A glutamate projecting from a helix lay at the centre of the site studied on 4-carboxymuconolactone decarboxylase from Desulfurella, against which a series of nanobody variants was ranked. All structures and binding effects were model predictions, and experiments might show otherwise.

Target sequence: MRPNMIKNAHDLILDMEKNFSDINNKSENKGKVFQDFLDEVFKDSHLDAKTKALIGVALSVQKQCKWCITYSVNLALKNGATKEEIHEAGWVAVALGGFSAYTYMQILAKSLNDLTK

Starting nanobody: QVQLQESGGGLVQAGGSLRLSCTTSGFFGSQYDMSWFRQAPGEEREFVGAIDAARGSTYYADSVKGRFTISRDNAKNTFYLQMNSLKTEDTAVYYCAASLVYNRDYYGEDGWAYWGQGTQVTVSS

Backbone model:
Amino acid sequence: MRPNMIKNAHDLILDMEKNFSDINNKSENKGKVFQDFLDEVFKDSHLDAKTKALIGVALSVQKQCKWCITYSVNLALKNGATKEEIHEAGWVAVALGGFSAYTYMQILAKSLNDLTK
Amino acid sequence: QVQLQESGGGLVQAGGSLRLSCTTSGFFGSQYDMSWFRQAPGEEREFVGAIDAARGSTYYADSVKGRFTISRDNAKNTFYLQMNSLKTEDTAVYYCAASLVYNRDYYGEDGWAYWGQGTQVTVSS
């Protein structure tokens, strides 16, 4: 990876899918069980899937996980979240996480721009 | 890597019905958006329909609306194309396609990252 090249969020998600599928194929049932758990957590229930995806955006910014931010922004968009809602979820993380979370809003903003062009 | 397997193609009389299946093998299971495209000999692939994984919304080409229905079974990681009132013009190789990435244009081939091998549907008069 070249440190001066910012990879497009679209390509990051494709890489993530490929790599996790490869890992899962070599991991017996572990990946399948984790995927089933994620599906259960993020389906509509008392909170709808859009709301849970936006919670994921905030948590990923607080966690400072580049892959998690890009994944969560993509999931929020797929569940009908607006750009404004996604930005606001990120700001909730900044309010509680301070400047270190704020620096990761750059990843949120880039992911959102890449995925909505 | 995601693998897609179509099945259910065959020969059917005009006015008849067929159900195509597409099974997926990917880590993200129920999160894939799925689409069906078709290609007649000498023609470009054309959009048939799609299903949005997150909300379950379905989209169809005008030429198949009212006749074709897309559905999914998340427990089996399987997507279906129910084709009713088939016409000879529906004869084509049918491909399933999948994407994990948010896609604003379901009708174009470029929005779909993974493709199956195709299954032949032949509609006789």
């Amino acid at each position: 990876m070249r440190p001066n090249m910012i990879k497009n969020a679209h390509d990051l998600i494709l890489d993530m899918e490929k790599n996790f599928s490869d890992i899962n194929n070599k991991s017996e049932n572990k990946g399948k069980v984790f995927q089933d758990f994620l599906d259960e957590v993020f389906k509509d229930s008392h909170l709808d899937a859009k709301t849970k995806a936006l919670i994921g955006v905030a948590l990923s910014v607080q966690k400072q996980c580049k892959w998690c931010i890009t994944y969560s922004v993509n999931l929020a968009l797929k569940n009908g979240a607006t750009k404004e809602e996604i930005h606001e979820a990120g700001w909730v993380a900044v309010a509680l996480g301070g400047f270190s979370a704020y620096t990761y809003m750059q990843i949120l903003a880039k992911s959102l721009n890449d995925l909505t062009k | 890597q995601v693998q897609l397997q179509e099945s259910g193609g065959g020969l059917v009389q005009a006015g008849g019905s067929l159900r195509l299946s597409c099974t997926t093998s990917g880590f993200f299971g129920s999160q894939y958006d799925m689409s069906w495209f078709r290609q007649a000999p000498g023609e470009e692939r054309e959009f048939v329909g799609a299903i949005d994984a997150a909300r379950g919304s379905t989209y169809y080409a005008d030429s198949v609306k009212g006749r074709f229905t897309i559905s999914r079974d998340n427990a089996k990681n399987t997507f279906y194309l129910q084709m009713n009132s088939l016409k000879t013009e529906d004869t084509a190789v049918y491909y399933c396609a999948a994407s994990l990435v948010y896609n604003r244009d379901y009708y174009g081939e470029d929005g779909w990252a993974y493709w199956g091998q195709g299954t032949q549907v032949t509609v006789s008069s």

Numbering ran sequentially along each chain, without an antibody scheme. In the starting complex, the binder's Val2, Phe28, Tyr32, Leu100 and Tyr114 surrounded that glutamate, target Glu17. In CDR1, Phe27 and Phe28 rested against target Phe20, while CDR3 reached target Ile13, Leu14, Asn74 and Lys78. This design served as the first running best.

The first variant, Tyr32His + Asp33Tyr, altered CDR1, where Tyr32 hydrogen-bonded to target Glu17 and Asp33 grazed target Lys78. It underperformed the start in silico by a wide margin. No reliable binding pose emerged. Histidine's shorter reach or the loss of a negative charge near the lysine could have been responsible.

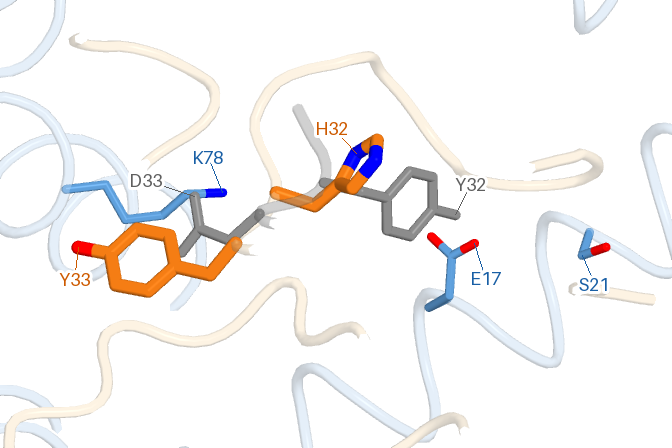
Tyr32His + Asp33Tyr beside target Glu17, Ser21 and Lys78, with old side chains in gray, new ones in orange and target residues in blue. Dashes in these pictures mark polar contacts in a single prediction; a bond that most other predictions lack is treated as absent in the text.

Arg55Thr + Tyr102Asn replaced a CDR2 arginine that skimmed target Asn79 and Gly80, and a CDR3 tyrosine that lay against target Leu77 and Lys78 while its backbone bonded to Asn74. In silico, this variant greatly underperformed. The complex was left uncertain, plausibly because asparagine could not cover the nonpolar surface under the ring, although neither substitution was tested alone.

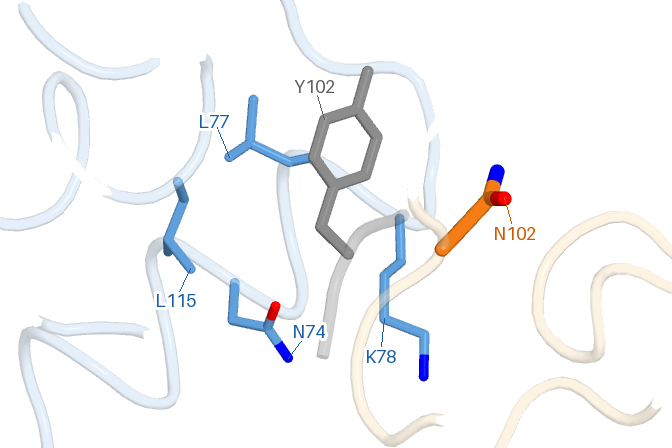
Tyr102Asn, overlaid on the earlier pose, with target Asn74, Leu77 and Lys78.

In Phe28Ile + Arg55Ile, the same peripheral arginine changed along with a phenylalanine nestled among target Met16, Glu17, Phe20 and Tyr71. Severe underperformance in silico followed, and the nanobody could not be placed with confidence. Isoleucine remained hydrophobic, but may have fitted this aromatic neighbourhood less well than a flat ring.

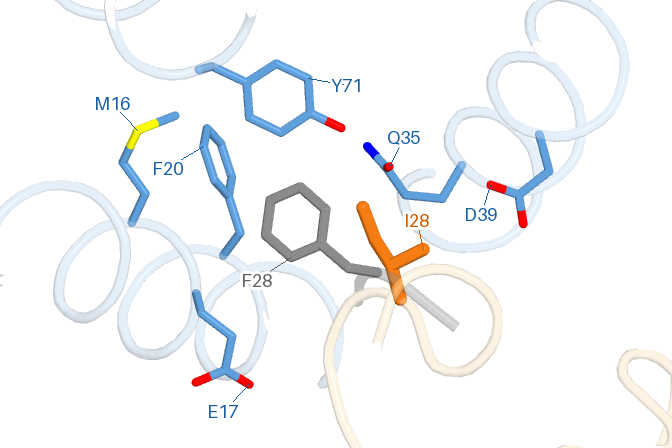
Phe28Ile among target Met16, Glu17, Phe20 and Tyr71.

Asp33Trp changed only the aspartate at the edge of target Lys78. The variant underperformed the running best heavily in silico and yielded no dependable pose. A position with little direct contact therefore mattered, perhaps because its charge complemented the lysine or because the loop lacked room for an indole.

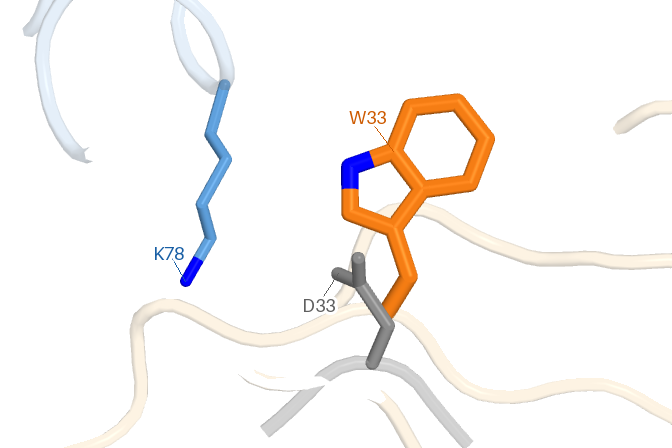
Asp33Trp next to target Lys78.

Phe28Glu + Asp33Phe exchanged both the ring beside target Phe20 and Tyr71 and the acid near target Lys78. This pair underperformed by a large margin in silico, with no settled binding mode. Burying a carboxylate would be expected to be costly, though an aromatic residue at position 33 might have sufficed to explain the result.

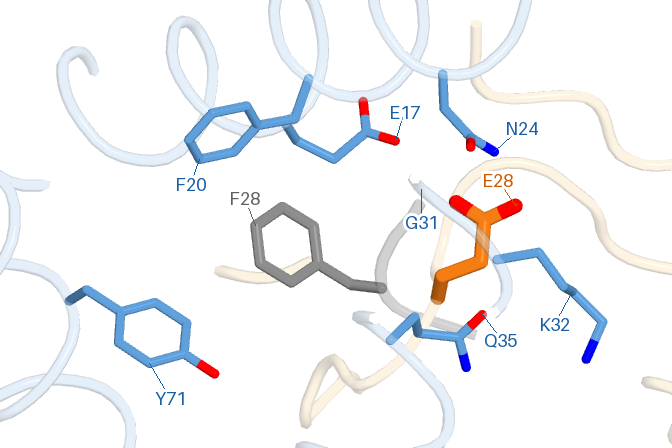
Phe28Glu, superimposed on the earlier pose, with target Glu17, Phe20 and Tyr71.

Gly26Ser added a small side chain where CDR1 brushed target Glu17 and Ser21. It performed about level with the running best in silico and was not retained. The serine hydrogen-bonded to Glu17, binder Phe27 reached target Gln35, and binder Asp33 formed a salt bridge with target Lys78. These added contacts brought no evident advantage, possibly because they only replaced interactions with water.

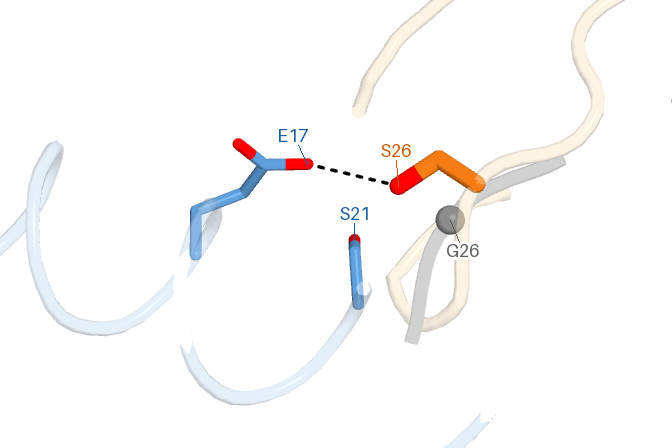
Gly26Ser near target Glu17 and Ser21.

Arg55Tyr + Tyr102Asn changed the arginine bordering target Asn79 and the tyrosine covering target Leu77 and Lys78. The variant underperformed sharply in silico, and its placement was unreliable. Tyr102Asn had now fared badly with different partners, which suggested a need for the ring, although both variants also lacked Arg55.

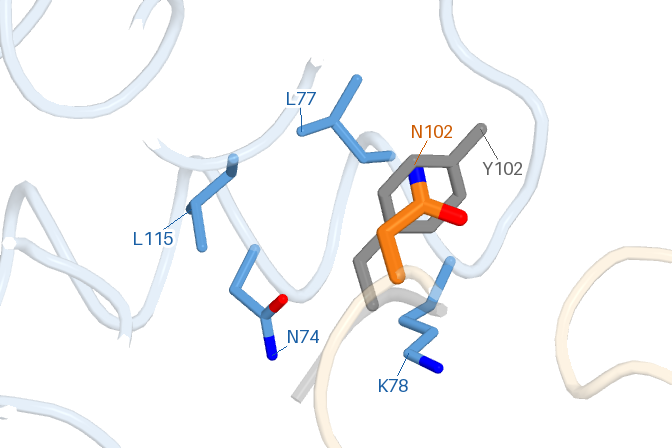
Tyr102Asn with target Asn74, Leu77, Lys78 and Leu115.

Tyr32Pro + Val101Ile replaced the tyrosine bonded to target Glu17 and a CDR3 valine seated against target His10, Ile13 and Leu14. It underperformed in silico. No trustworthy pose was available to interpret, but proline, which restricts the backbone and lacks an amide hydrogen, may have distorted CDR1.

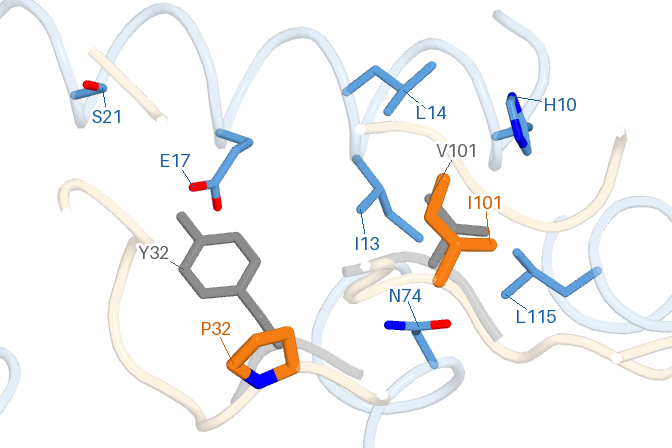
Tyr32Pro + Val101Ile with target His10, Ile13, Leu14 and Glu17.

Tyr32Leu + Val101Ile altered the same residues, facing target Glu17 and the patch around Ile13. This combination outperformed the start in silico and became the running best. Leu32 made no persistent target contact, and Ile101 kept the valine's partners. Binder Val2 gained a backbone hydrogen bond to Glu17 and Phe27 met target Gln35, while Ala54 left target Asn79. The tyrosine's hydrogen bond was thus dispensable, and with Ile101 common to both variants, leucine was preferred to proline, perhaps for the loop shape it allowed.

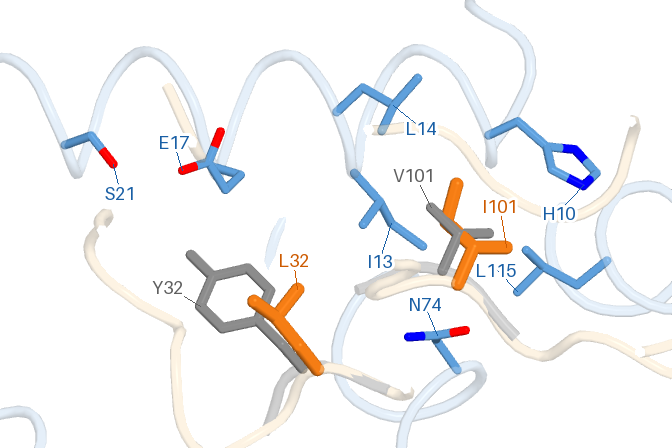
Tyr32Leu + Val101Ile with target His10, Ile13, Leu14 and Glu17.

On this background, Asp33Ala + Tyr114Arg changed the acid near target Lys78 and a CDR3 tyrosine that leaned on target Leu14 and hydrogen-bonded to Glu17. In silico it underperformed drastically, without a credible pose. Arginine might in principle have paired with Glu17, but any such benefit was apparently outweighed by losing the ring, the aspartate or both.

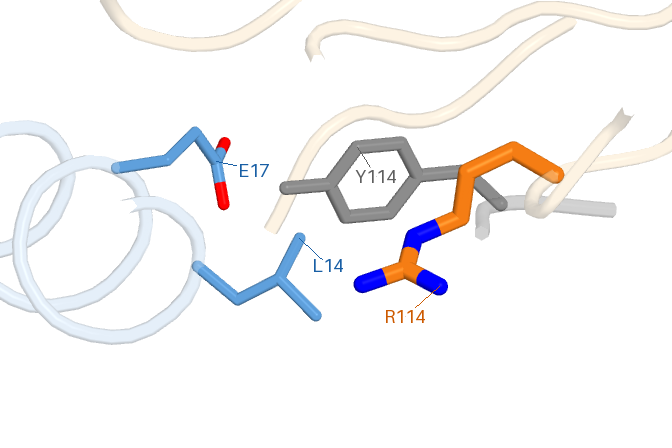
Tyr114Arg beside target Leu14 and Glu17.

Arg104Tyr + Tyr114Gly replaced that tyrosine together with a CDR3 arginine that touched target Thr116 and bonded to its backbone. The variant strongly underperformed the running best in silico. Tyr104 lay against target Lys117 instead, and Gly114 had no lasting contact. Binder Val2 lost its bond to Glu17, while the backbones of Phe27 and Phe28 gained bonds to it, and Phe27 also bonded to target Gln35. These gains probably could not offset the side-chain contacts lost from CDR3.

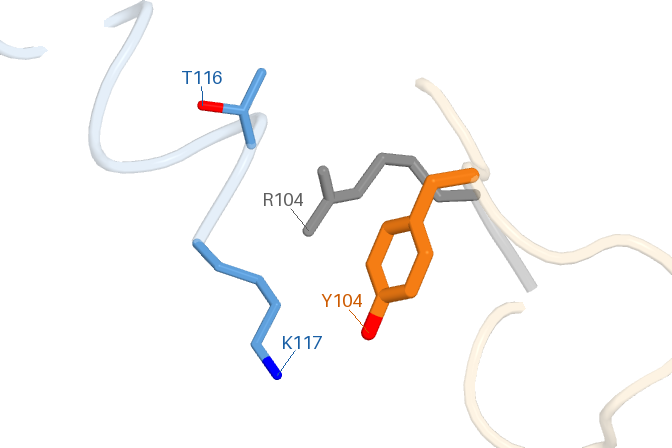
Arg104Tyr beside target Thr116 and Lys117.

Leu100Ile + Ala113Asp also lay in CDR3. Leu100 contacted target Ile13 and Glu17, with backbone bonds to Asn74 and Lys78, whereas Ala113 scarcely reached target Leu14. The pair outperformed the running best in silico and was carried forward. Ile100 added contact with Leu14 but lost the bond to Lys78, and Asp113 settled against Leu14. Binder Phe27 traded target Gly31 for Phe34 and gained backbone bonds to Glu17 and Gln35, while Tyr114 lost its bond to Glu17. Fuller coverage of Leu14 may have helped, but neither substitution could be credited separately.

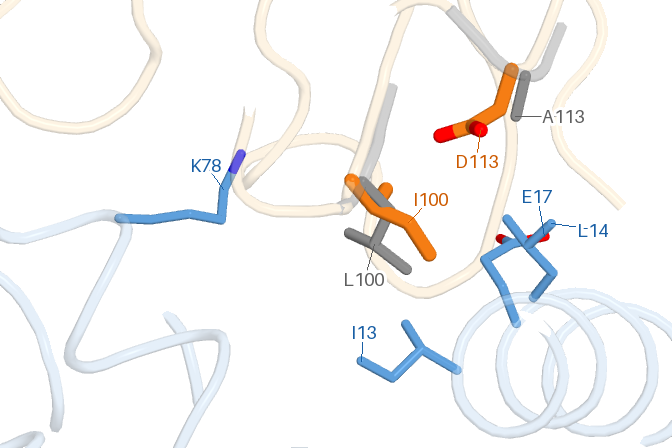
Leu100Ile + Ala113Asp with target Ile13, Leu14, Glu17 and Lys78.

Ile101Val restored the starting residue where isoleucine met target His10, Ile13 and Leu14. In silico, the reversion outperformed the running best and replaced it. Valine kept the same partners. Binder Arg104 gained contact with target Thr116 and a bond to the Lys117 backbone, and Val2 lost its backbone bond to Glu17. The local contacts did not explain the preference, though the smaller side chain may have seated CDR3 more comfortably.

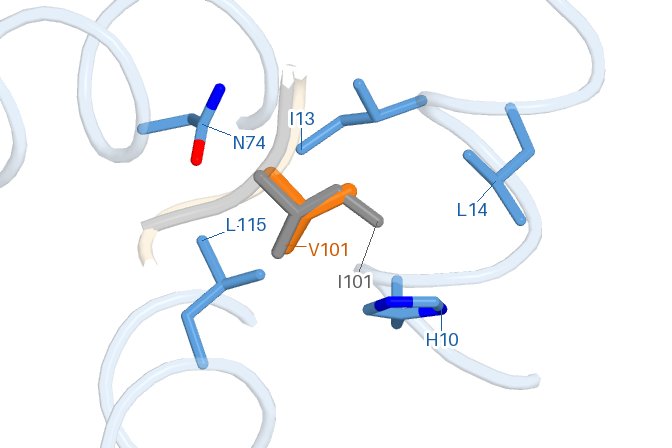
Ile101Val against target His10, Ile13 and Leu14.

Ser99Thr + Val101Ile enlarged a serine in marginal contact with target Lys78 and the valine on the Ile13 patch. The outcome in silico was essentially unchanged, so the running best stood. Thr99 remained marginal, Ile101 touched the same residues as valine, and binder Ile100 picked up contact with target Glu17. The effects may have been small or may have cancelled.

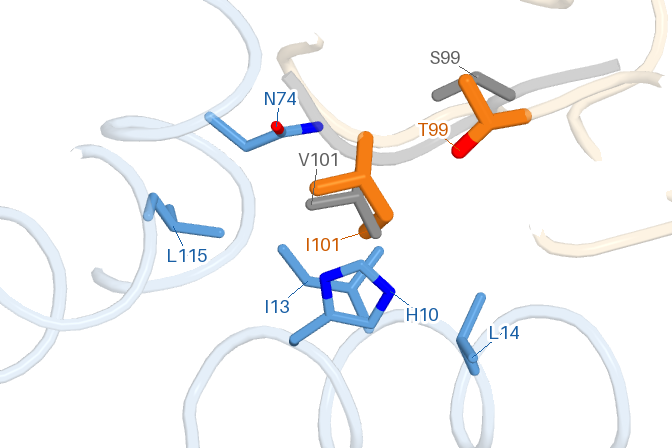
Ser99Thr + Val101Ile with target His10, Ile13, Leu14 and Asn74.

Ile100Val + Val101Ile swapped neighbouring residues that both contacted target Ile13, with Ile100 also bonding through its backbone to target Asn74. This variant underperformed in silico. Val100 kept the backbone bond but no longer reached Ile13, and binder Asp113 lost a hydrogen bond to target His10. Extra bulk at position 101 seemingly could not replace what was removed at 100.

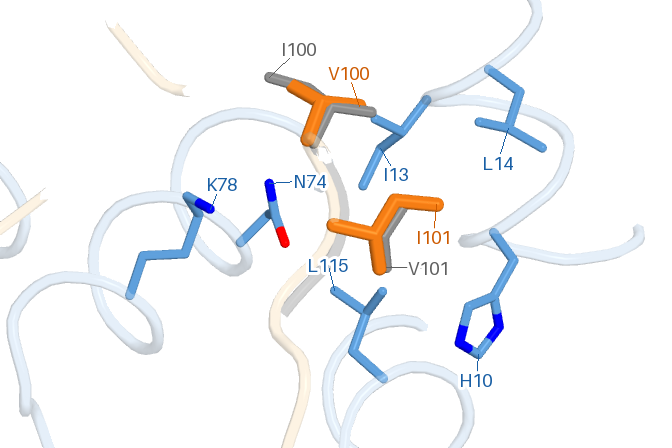
Ile100Val + Val101Ile with target His10, Ile13, Leu14 and Asn74.

The best design overall carried Tyr32Leu + Leu100Ile + Ala113Asp, with valine restored at position 101. It far outperformed the start in silico, and its interface was predicted with confidence.

Final nanobody: QVQLQESGGGLVQAGGSLRLSCTTSGFFGSQLDMSWFRQAPGEEREFVGAIDAARGSTYYADSVKGRFTISRDNAKNTFYLQMNSLKTEDTAVYYCAASIVYNRDYYGEDGWDYWGQGTQVTVSS

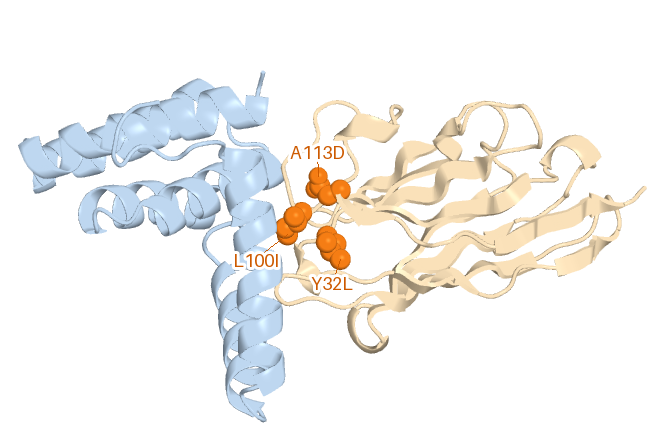
The whole final complex, with the target in pale blue, the binder in pale orange and side chains differing from the start as orange spheres.

Taken together, the predictions favored a binder that covered the target's helices with nonpolar side chains and met Glu17 and Asn74 through backbone hydrogen bonds. In CDR1, this meant aromatic Phe27 and Phe28 around target Phe20, polar Ser30 and Gln31 bonded to target Asp39 and Tyr71, leucine at position 32, and Asp33 paired with target Lys78. In CDR3, it meant branched Ile100 and compact Val101 on target Ile13, Tyr102 over Leu77 and Lys78, Arg104 at the backbone of Thr116 and Lys117, and Asp113 and Tyr114 against Leu14, with the aspartate also bonding to His10.

The predictions disfavored tryptophan, and probably other aromatics, at binder position 33, as well as proline at 32. Variants that removed the rings at 28, 102 or 114, replaced Arg55 or Arg104, or shortened Ile100 also ranked lower, although that evidence came only from paired substitutions. Additional hydrogen bonds alone were no assurance of better predicted binding.